# Engineering a nanobody against the toxin RelE

A surface that mixes charged and oily groups poses a double problem: a binder must cover the nonpolar patches while supplying partners for the polar groups it cuts off from water. The site considered here, on the addiction module toxin RelE from an Alphaproteobacteria bacterium, was of this kind, with acidic side chains, arginines and aromatic rings spread over helices, strands and loops.

Target sequence: MFTVVENPYFIKKASKILTDEQRIELIDFISVNYNRGDTISGSGGVKKLRFAHQTGKGKSGASRVIYLVLDQKGCVHLIDIFEKNTKENLSDADKNAMKKLTEILKK

Starting nanobody sequence: QVQLQESGGGLVQPGGSLRLSCAASGSIFSIINMGWYRQAPGKQRELVAAIQDDGSTDYADSVKGRFTISRDNAKNTVYLQMNSLKPEDTAVYYCTAVIGPDYRLYWGQGTQVTVSS

Predicted structure:
Amino acid sequence: MFTVVENPYFIKKASKILTDEQRIELIDFISVNYNRGDTISGSGGVKKLRFAHQTGKGKSGASRVIYLVLDQKGCVHLIDIFEKNTKENLSDADKNAMKKLTEILKK
Amino acid sequence: QVQLQESGGGLVQPGGSLRLSCAASGSIFSIINMGWYRQAPGKQRELVAAIQDDGSTDYADSVKGRFTISRDNAKNTVYLQMNSLKPEDTAVYYCTAVIGPDYRLYWGQGTQVTVSS
């Protein structure tokens, strides 16, 4: 299992979408399933994965989880989360911000 | 959808062994992995073991070397062999399955394991 690190921005976003139990389920799911996500083009290797959960604090029973796998460190950084119906497309600005973040995290 | 039926729980003395089984039915060809969680009274639920569709396995540090997850694809069943049981392994054990492509998590009803002298 990889160690899962919740980045501060992810914690803020997830607190509005997931219950504490659902957040723990997501962390445990990612710790073994981190290689299932799709790589986001232009992001520096950030992955996205759709995780279906029951409706928590938000409107939807599914979320898109944004994360980076650091194989050499044996860890996964949870970067961001969106409800299924709130943000379908990532902007070029979003992808550039992710790429800058990956450069910091890989060091 | 997917239905999960656990069996094999019970009361056992410290140092003993149990084998849990979980039979899956329904939309079983969509399952990408299966696993076991446990929850002791007053504690958070924790992942114990998982087995992927390619046969690779993962274990919590607390059970490595004592527990073994395996799968019988012909029976659509996963097993958890639990050896060298300790009182701290006392919990309700839940079978889980992950369904793609939206990675939905399904849960069994749970089976009680009690390790006590």

Residues are numbered sequentially along each chain, without an antibody numbering scheme. All structures and binding outcomes here were computed, and none was measured.

The starting nanobody met the target with all three binding loops (CDR1, CDR2 and CDR3) and with its framework, which lay against the target's Met1, Glu21, Glu25, Asp28 and Val32. Each variant was made from, and compared with, the best design so far, called the template.

## Isoleucine in place of Asp53, glycine in place of Asp58

In CDR2, Asp53 formed a salt bridge with the target's Arg36, while Asp58 hydrogen-bonded to the backbone of target Met1 and lay against target Met1 and Val32. Changing both gave a predicted loss, and no reliable binding arrangement emerged. Neither new side chain could supply the polar contacts of a carboxylate, a plausible cause, although the two effects could not be separated.

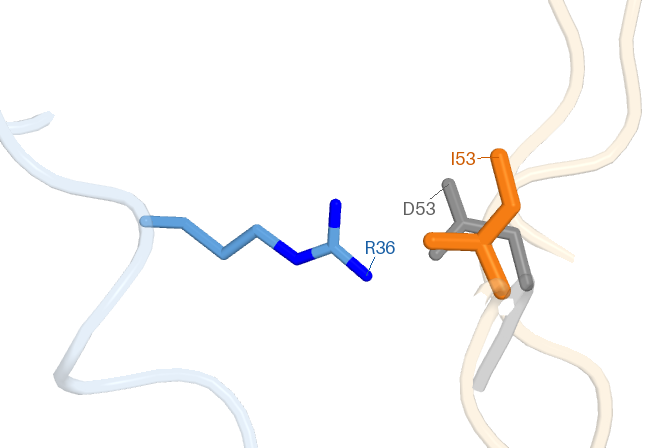
Isoleucine in place of Asp53, overlaid on the earlier pose near target Arg36, with the old side chain gray, the new one orange and target residues blue. Only one of the repeated predictions is pictured each time, with dashes for its possible hydrogen bonds; the description keeps to bonds found in a majority of the models.

## Glutamate in place of Asp58

This change kept the charge of the binder residue beside target Met1 and Val32 but added one methylene group. The variant came out behind in the prediction and could not be placed with confidence. Charge alone was apparently insufficient; the bond to the Met1 backbone may have required the shorter reach of aspartate.

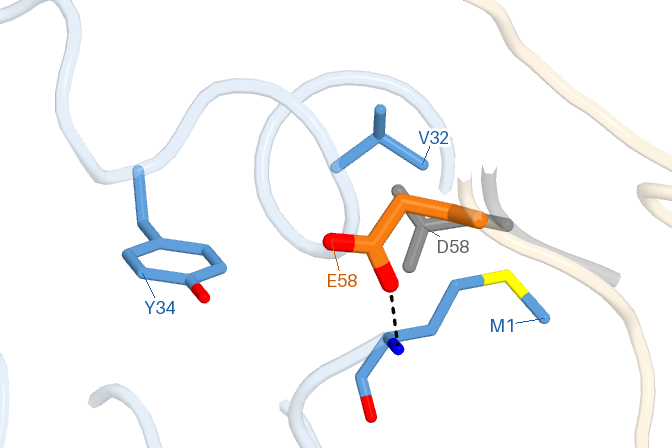
Glutamate in place of Asp58, with target Met1, Val32 and Tyr34.

## Glutamate in place of Asp58, glutamine in place of Asp102

The same lengthening was paired with a change in CDR3, where Asp102 rested against target Arg50 and made a backbone-to-backbone hydrogen bond with target Ala52. The pair was predicted to impair binding, and the pose was again uncertain. Since Glu58 had been unfavorable alone, little could be concluded about Gln102.

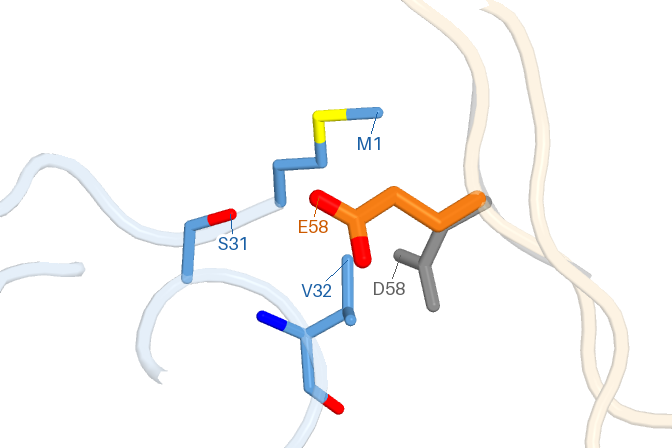
Glutamate in place of Asp58, overlaid on the earlier pose, with target Met1, Ser31 and Val32.

## Glutamine in place of Asn33

The binder's Asn33, in CDR1, hydrogen-bonded to the target's own Asn33. Lengthening it by one methylene produced a predicted gain, and the variant became the template. Gln33 bonded to the same partner, so the longer arm probably presented its amide at a more comfortable distance or angle.

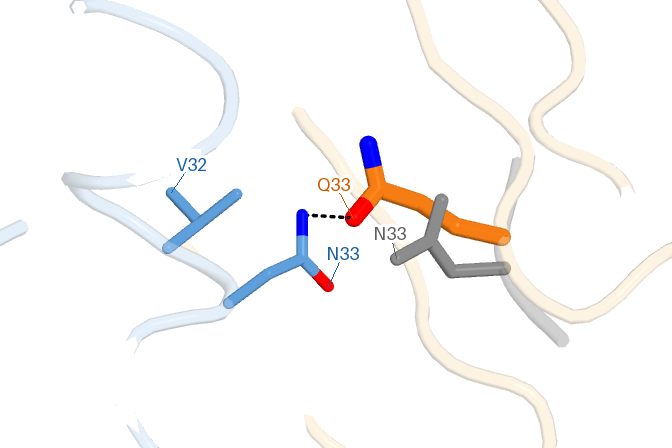
Glutamine in place of binder Asn33, with target Val32 and Asn33.

## Proline in place of Ile32

Ile32 of CDR1 lay against target Arg36 and hydrogen-bonded to it through the binder's main chain. The proline variant was a far poorer predicted binder, with no trustworthy pose. Proline lacks a backbone NH and restricts the shape of the chain, and either property could have disturbed this loop's approach to the arginine.

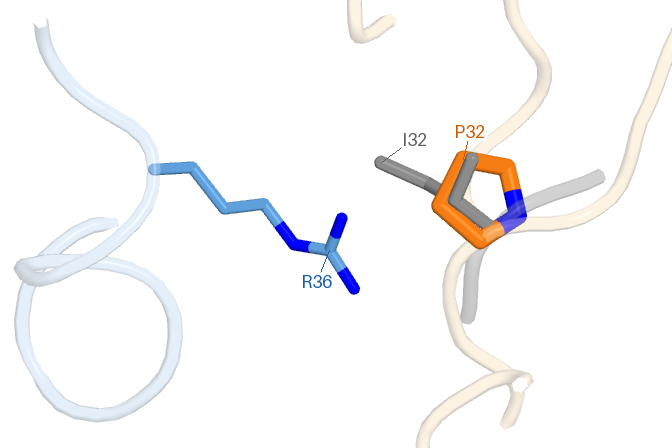
Proline in place of binder Ile32, with target Arg36.

## Phenylalanine in place of Leu105

Leu105, in CDR3, had no consistent contact with the target. Phenylalanine there was predicted to improve binding and was carried forward. Its ring reached the target's Glu25, Phe29 and Phe51, apparently filling an aromatic patch that leucine had left uncovered.

Other contacts shifted as well. Binder Tyr37 gained a hydrogen bond to target Asp28, and binder Asp102 formed a salt bridge with target Arg50. Binder Ile32 came to touch target Phe29 but lost its backbone bond to Arg36.

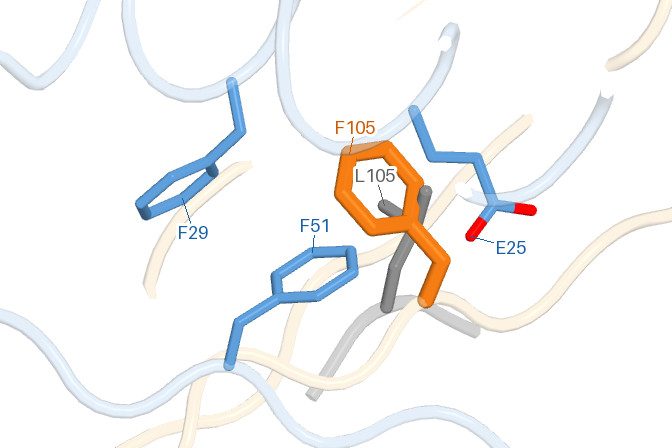
Phenylalanine in place of Leu105, with target Glu25, Phe29 and Phe51.

## Threonine in place of Asp102

The binder's Asp102 now held both the salt bridge to target Arg50 and the backbone bond to target Ala52. With threonine, the variant was inferior by the score. Thr102 still touched Arg50 but made neither polar interaction, and binder Ile32 drew away from target Phe29. In this template, the charge pair and the backbone bond together seemed to help secure CDR3.

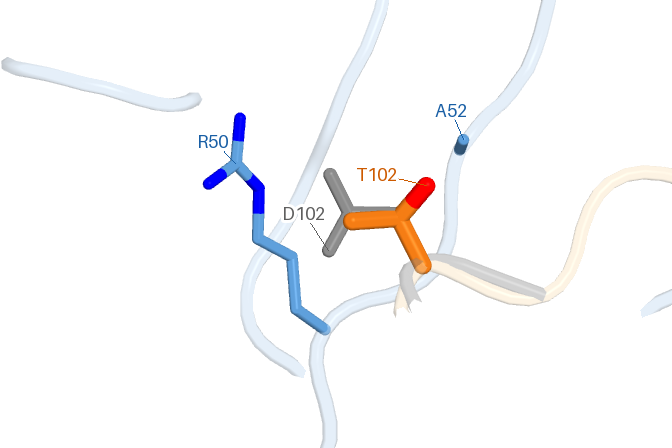
Threonine in place of Asp102, with target Arg50 and Ala52.

## Alanine in place of Gln33

This change cut the binder side chain that hydrogen-bonded to target Asn33 down to a methyl group. A large predicted loss followed, and the complex had no dependable geometry. Alanine offered neither the reach nor the amide of glutamine, which suggested that this polar contact helped to position the nanobody.

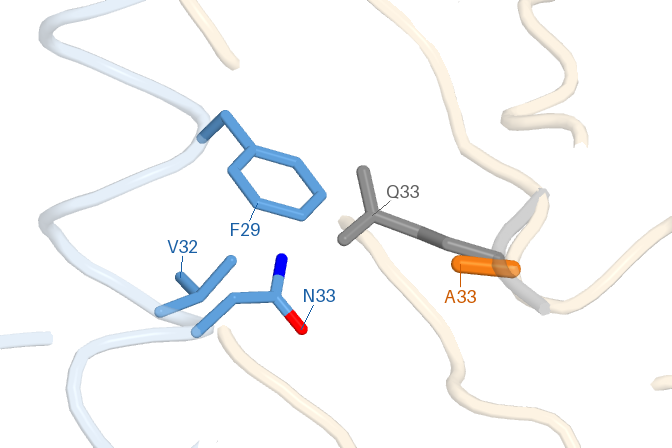
Alanine in place of Gln33, overlaid on the earlier pose, with target Phe29, Val32 and Asn33.

## Tryptophan in place of Asp53

Here the CDR2 aspartate that paired with target Arg36 was changed on its own. The variant was a poorer predicted binder. Tryptophan can stack against arginine, but Trp53 found no lasting contact, and binder Arg104 also lost touch with target Ala52. The likely cost was a salt bridge surrendered with nothing in return.

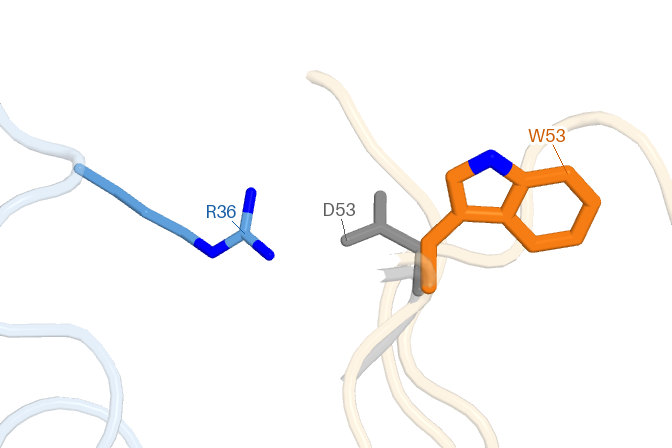
Tryptophan in place of Asp53, with target Arg36.

## Threonine in place of Ile28, lysine in place of Gln52, phenylalanine in place of Tyr103, leucine in place of Arg104

These changes spanned all three loops. Ile28 of CDR1 made no regular contact, and Gln52 of CDR2 hydrogen-bonded to target Arg36. In CDR3, Tyr103 lay against target Phe29, Arg36 and Leu49, while Arg104 touched target Ala52 and Gln54 and hydrogen-bonded to the latter.

The combination came out ahead in the prediction, and all four changes entered the template. Thr28 remained out of contact, and Lys52 bonded to the backbone of target Val32, a suitable acceptor for its amino group. Phe103 kept the tyrosine's neighbors, suggesting that the hydroxyl was dispensable. Leu104 preserved the packing without the hydrogen bond. No single change could be credited with the gain.

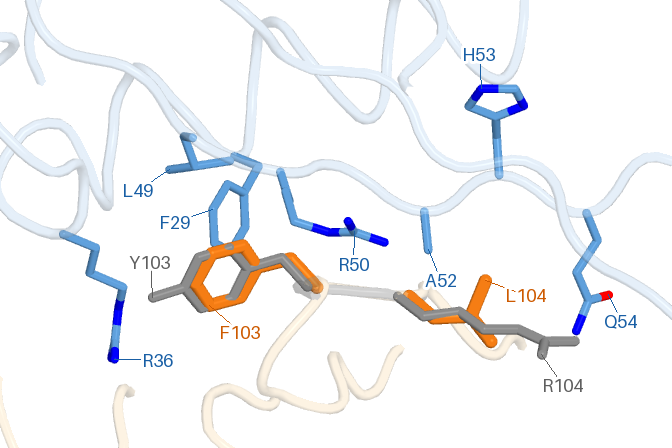
Phenylalanine in place of Tyr103 and leucine in place of Arg104, with target Phe29, Arg36, Leu49, Arg50, Ala52, His53 and Gln54.

## Valine in place of Ile32, valine in place of Ile99

Each change removed one carbon. Binder Ile32 had touched target Phe29 and Arg36, whereas Ile99, in CDR3, had no stable contact. The variant was superior by the score and became the template. The binder's new Val32 gave up Phe29 but stayed against Arg36 and recovered the backbone bond to it. A smaller side chain may have let CDR1 settle more favorably, although Val99, still out of contact, could have contributed indirectly.

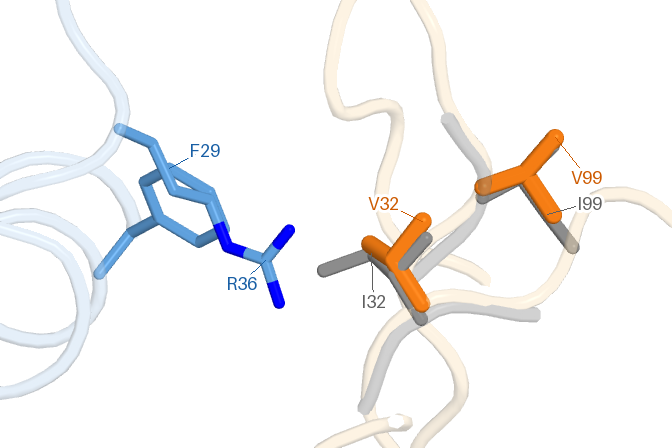
Valine in place of both Ile32 and Ile99 of the binder, with target Phe29 and Arg36.

## Threonine in place of Asp102, arginine in place of Leu104

Binder Asp102 retained its polar links to target Arg50 and Ala52, and Leu104 rested on Ala52. Changing both left predicted binding about the same, so the template was kept. Thr102 merely lay against Arg50 and Ala52, but Arg104 touched Ala52 and hydrogen-bonded to target Gln54, and binder Phe103 gained main-chain bonds with Arg50 and Ala52. These additions may have offset the lost links, which would explain why threonine had carried a cost earlier but showed none in this combination.

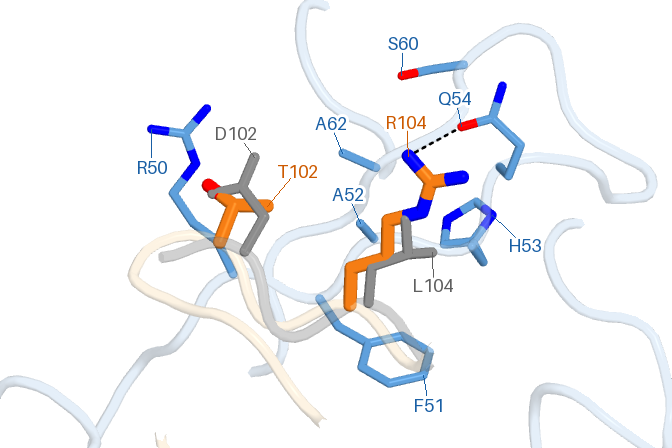
Threonine in place of Asp102 and arginine in place of Leu104, with target Arg50, Phe51, Ala52, His53, Gln54, Ser60 and Ala62.

## Glutamate in place of Pro101

Pro101, in CDR3, did not consistently touch the target. The glutamate variant was roughly level with the template in the prediction and was not adopted. Glu101 only grazed target Arg50, forming no salt bridge, while binder Val32 lost its contacts with target Arg36. The contacts did not readily explain why that loss had no evident cost.

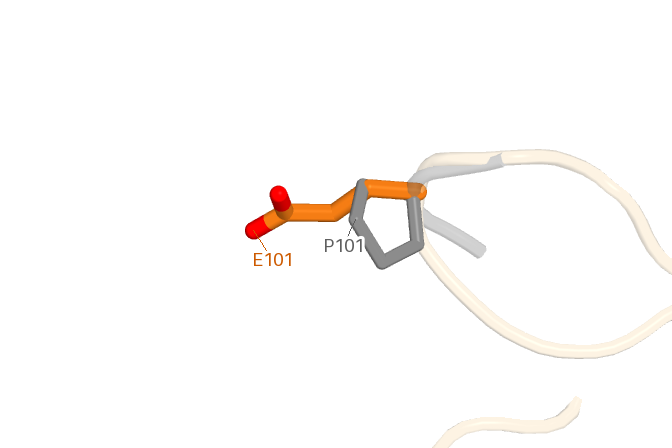
Glutamate in place of Pro101, with no target residue near enough to be drawn.

## Tryptophan in place of Gln33

A bulky ring replaced the binder amide that bonded to target Asn33. This was predicted to impair binding. Trp33 settled against target Phe29 and Val32, but the bond to Asn33 was gone, as was that between binder Asp58 and target Met1. The added packing may explain why the penalty was milder than with alanine, yet it apparently could not replace the polar contacts.

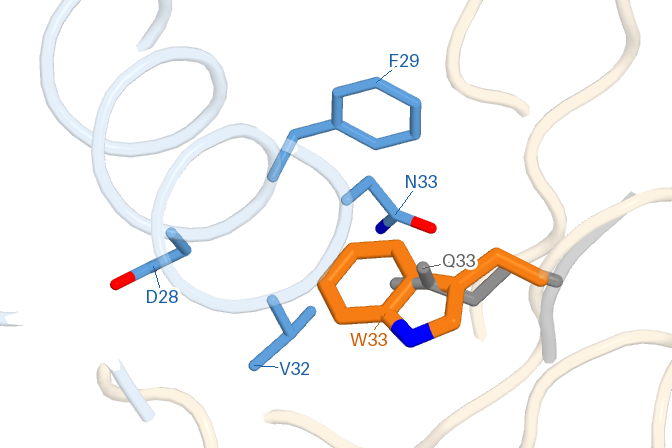
Tryptophan in place of Gln33, with target Asp28, Phe29, Val32 and Asn33.

## Leucine in place of Phe103

The ring of binder Phe103 lay against target Phe29, Arg36 and Leu49. The leucine variant came out behind in the prediction. Leu103 kept the two nonpolar neighbors but no longer reached Arg36. Binder Val32 also lost its backbone bond to that arginine, and binder Lys52 its packing against target Val32. A broad, flat ring probably supported Arg36 in a way that a smaller, branched chain could not.

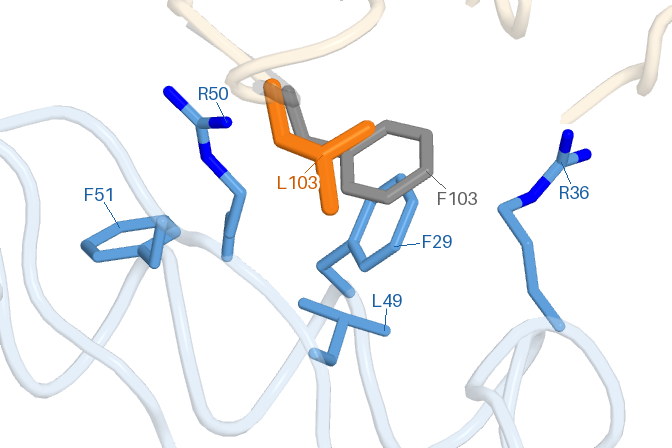
Leucine in place of Phe103, with target Phe29, Arg36, Leu49, Arg50 and Phe51.

## Isoleucine in place of Val32, asparagine in place of Gln33, tyrosine in place of Phe103, leucine in place of Phe105

Four binder positions returned to their starting residues. In the template, Val32 bonded to target Arg36, Gln33 bonded to target Asn33, Phe103 touched target Phe29, Arg36 and Leu49, and Phe105 covered target Glu25, Phe29 and Phe51.

The result was a large predicted loss. Ile32 touched Arg36 without the backbone bond, binder Asn33 only brushed target Val32 and Asn33, and Leu105 reached Glu25 alone. Tyr103 kept the same neighbors, and binder Ala50 gained a contact with target Val32. The outcome agreed with the separate gains from Gln33 and Phe105, though it could not be divided among the changes.

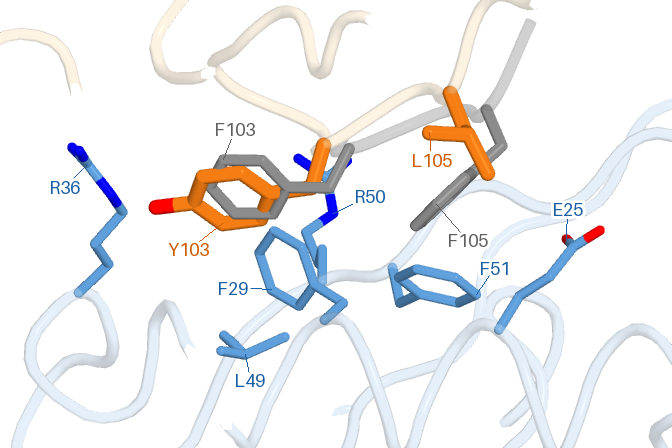
Tyrosine in place of Phe103 and leucine in place of Phe105, with target Glu25, Phe29, Arg36, Leu49, Arg50 and Phe51.

## Leucine in place of Gln33

Leucine approached the size of the binder's glutamine, the hydrogen-bond partner of target Asn33, but had no polar tip. The variant was far inferior by the score and yielded no credible pose. Taken with asparagine, alanine and tryptophan, it suggested that this position needed both an amide and enough length to deliver it.

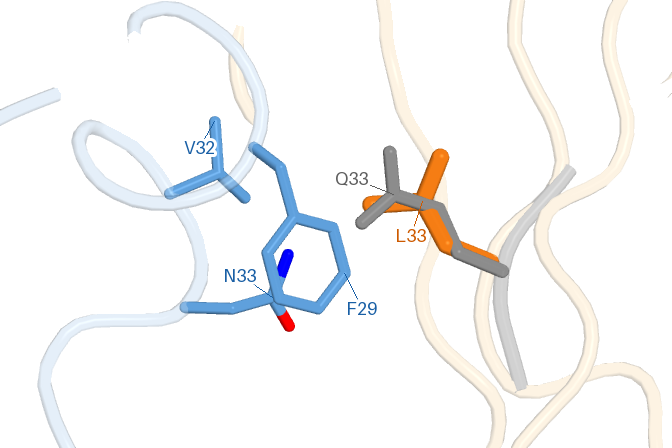
Leucine in place of Gln33, with target Phe29, Val32 and Asn33.

## The resulting design

The best design overall was the template obtained with valine at positions 32 and 99. It also carried Thr28, Gln33, Lys52, Phe103, Leu104 and Phe105. It was a far better predicted binder than the starting nanobody, although its modelled interface was only moderately confident.

Final nanobody sequence: QVQLQESGGGLVQPGGSLRLSCAASGSTFSIVQMGWYRQAPGKQRELVAAIKDDGSTDYADSVKGRFTISRDNAKNTVYLQMNSLKPEDTAVYYCTAVVGPDFLFYWGQGTQVTVSS

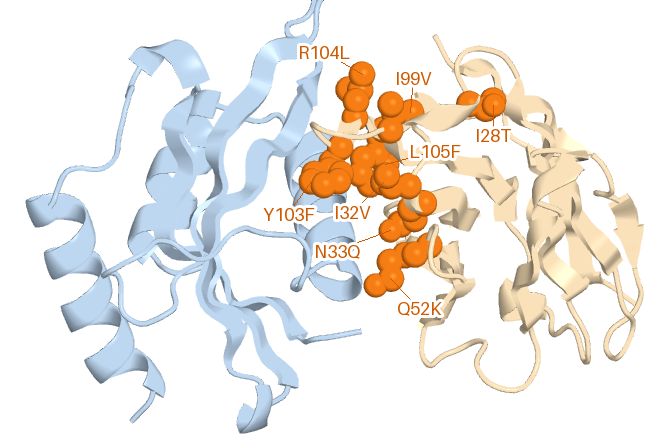
The final complex, with the target pale blue, the binder pale orange and side chains that differ from the start as orange spheres.

## What the target asked of a binder

The predictions favored aromatic rings in CDR3 surrounded by closely fitted polar contacts. Binder Phe105 covered the target's Glu25, Phe29 and Phe51, while Phe103 spanned Phe29, Arg36 and Leu49; leucine did less well at both positions. In CDR1, the preferred residues were glutamine at 33, facing target Asn33, and valine at 32, with its backbone bonded to target Arg36.

Binder aspartates were favored at 53, opposite target Arg36, and at 58, beside target Met1. Asp102 paired with target Arg50, though it was replaceable in a variant that gained other hydrogen bonds nearby. Binder Lys52 and Leu104 fitted the interface but were never tested alone. The contacts of Val98 and of framework residues Tyr37, Arg45, Leu47 and Trp107 were present at both start and finish, but those residues were never varied.

The predictions argued against proline at binder position 32, nonpolar side chains at 33, exchanging the charge at 53 for bulk, and lengthening the acid at 58. Added size was favored where it reached an uncovered patch or kept an existing hydrogen bond, and disfavored where it displaced a polar partner.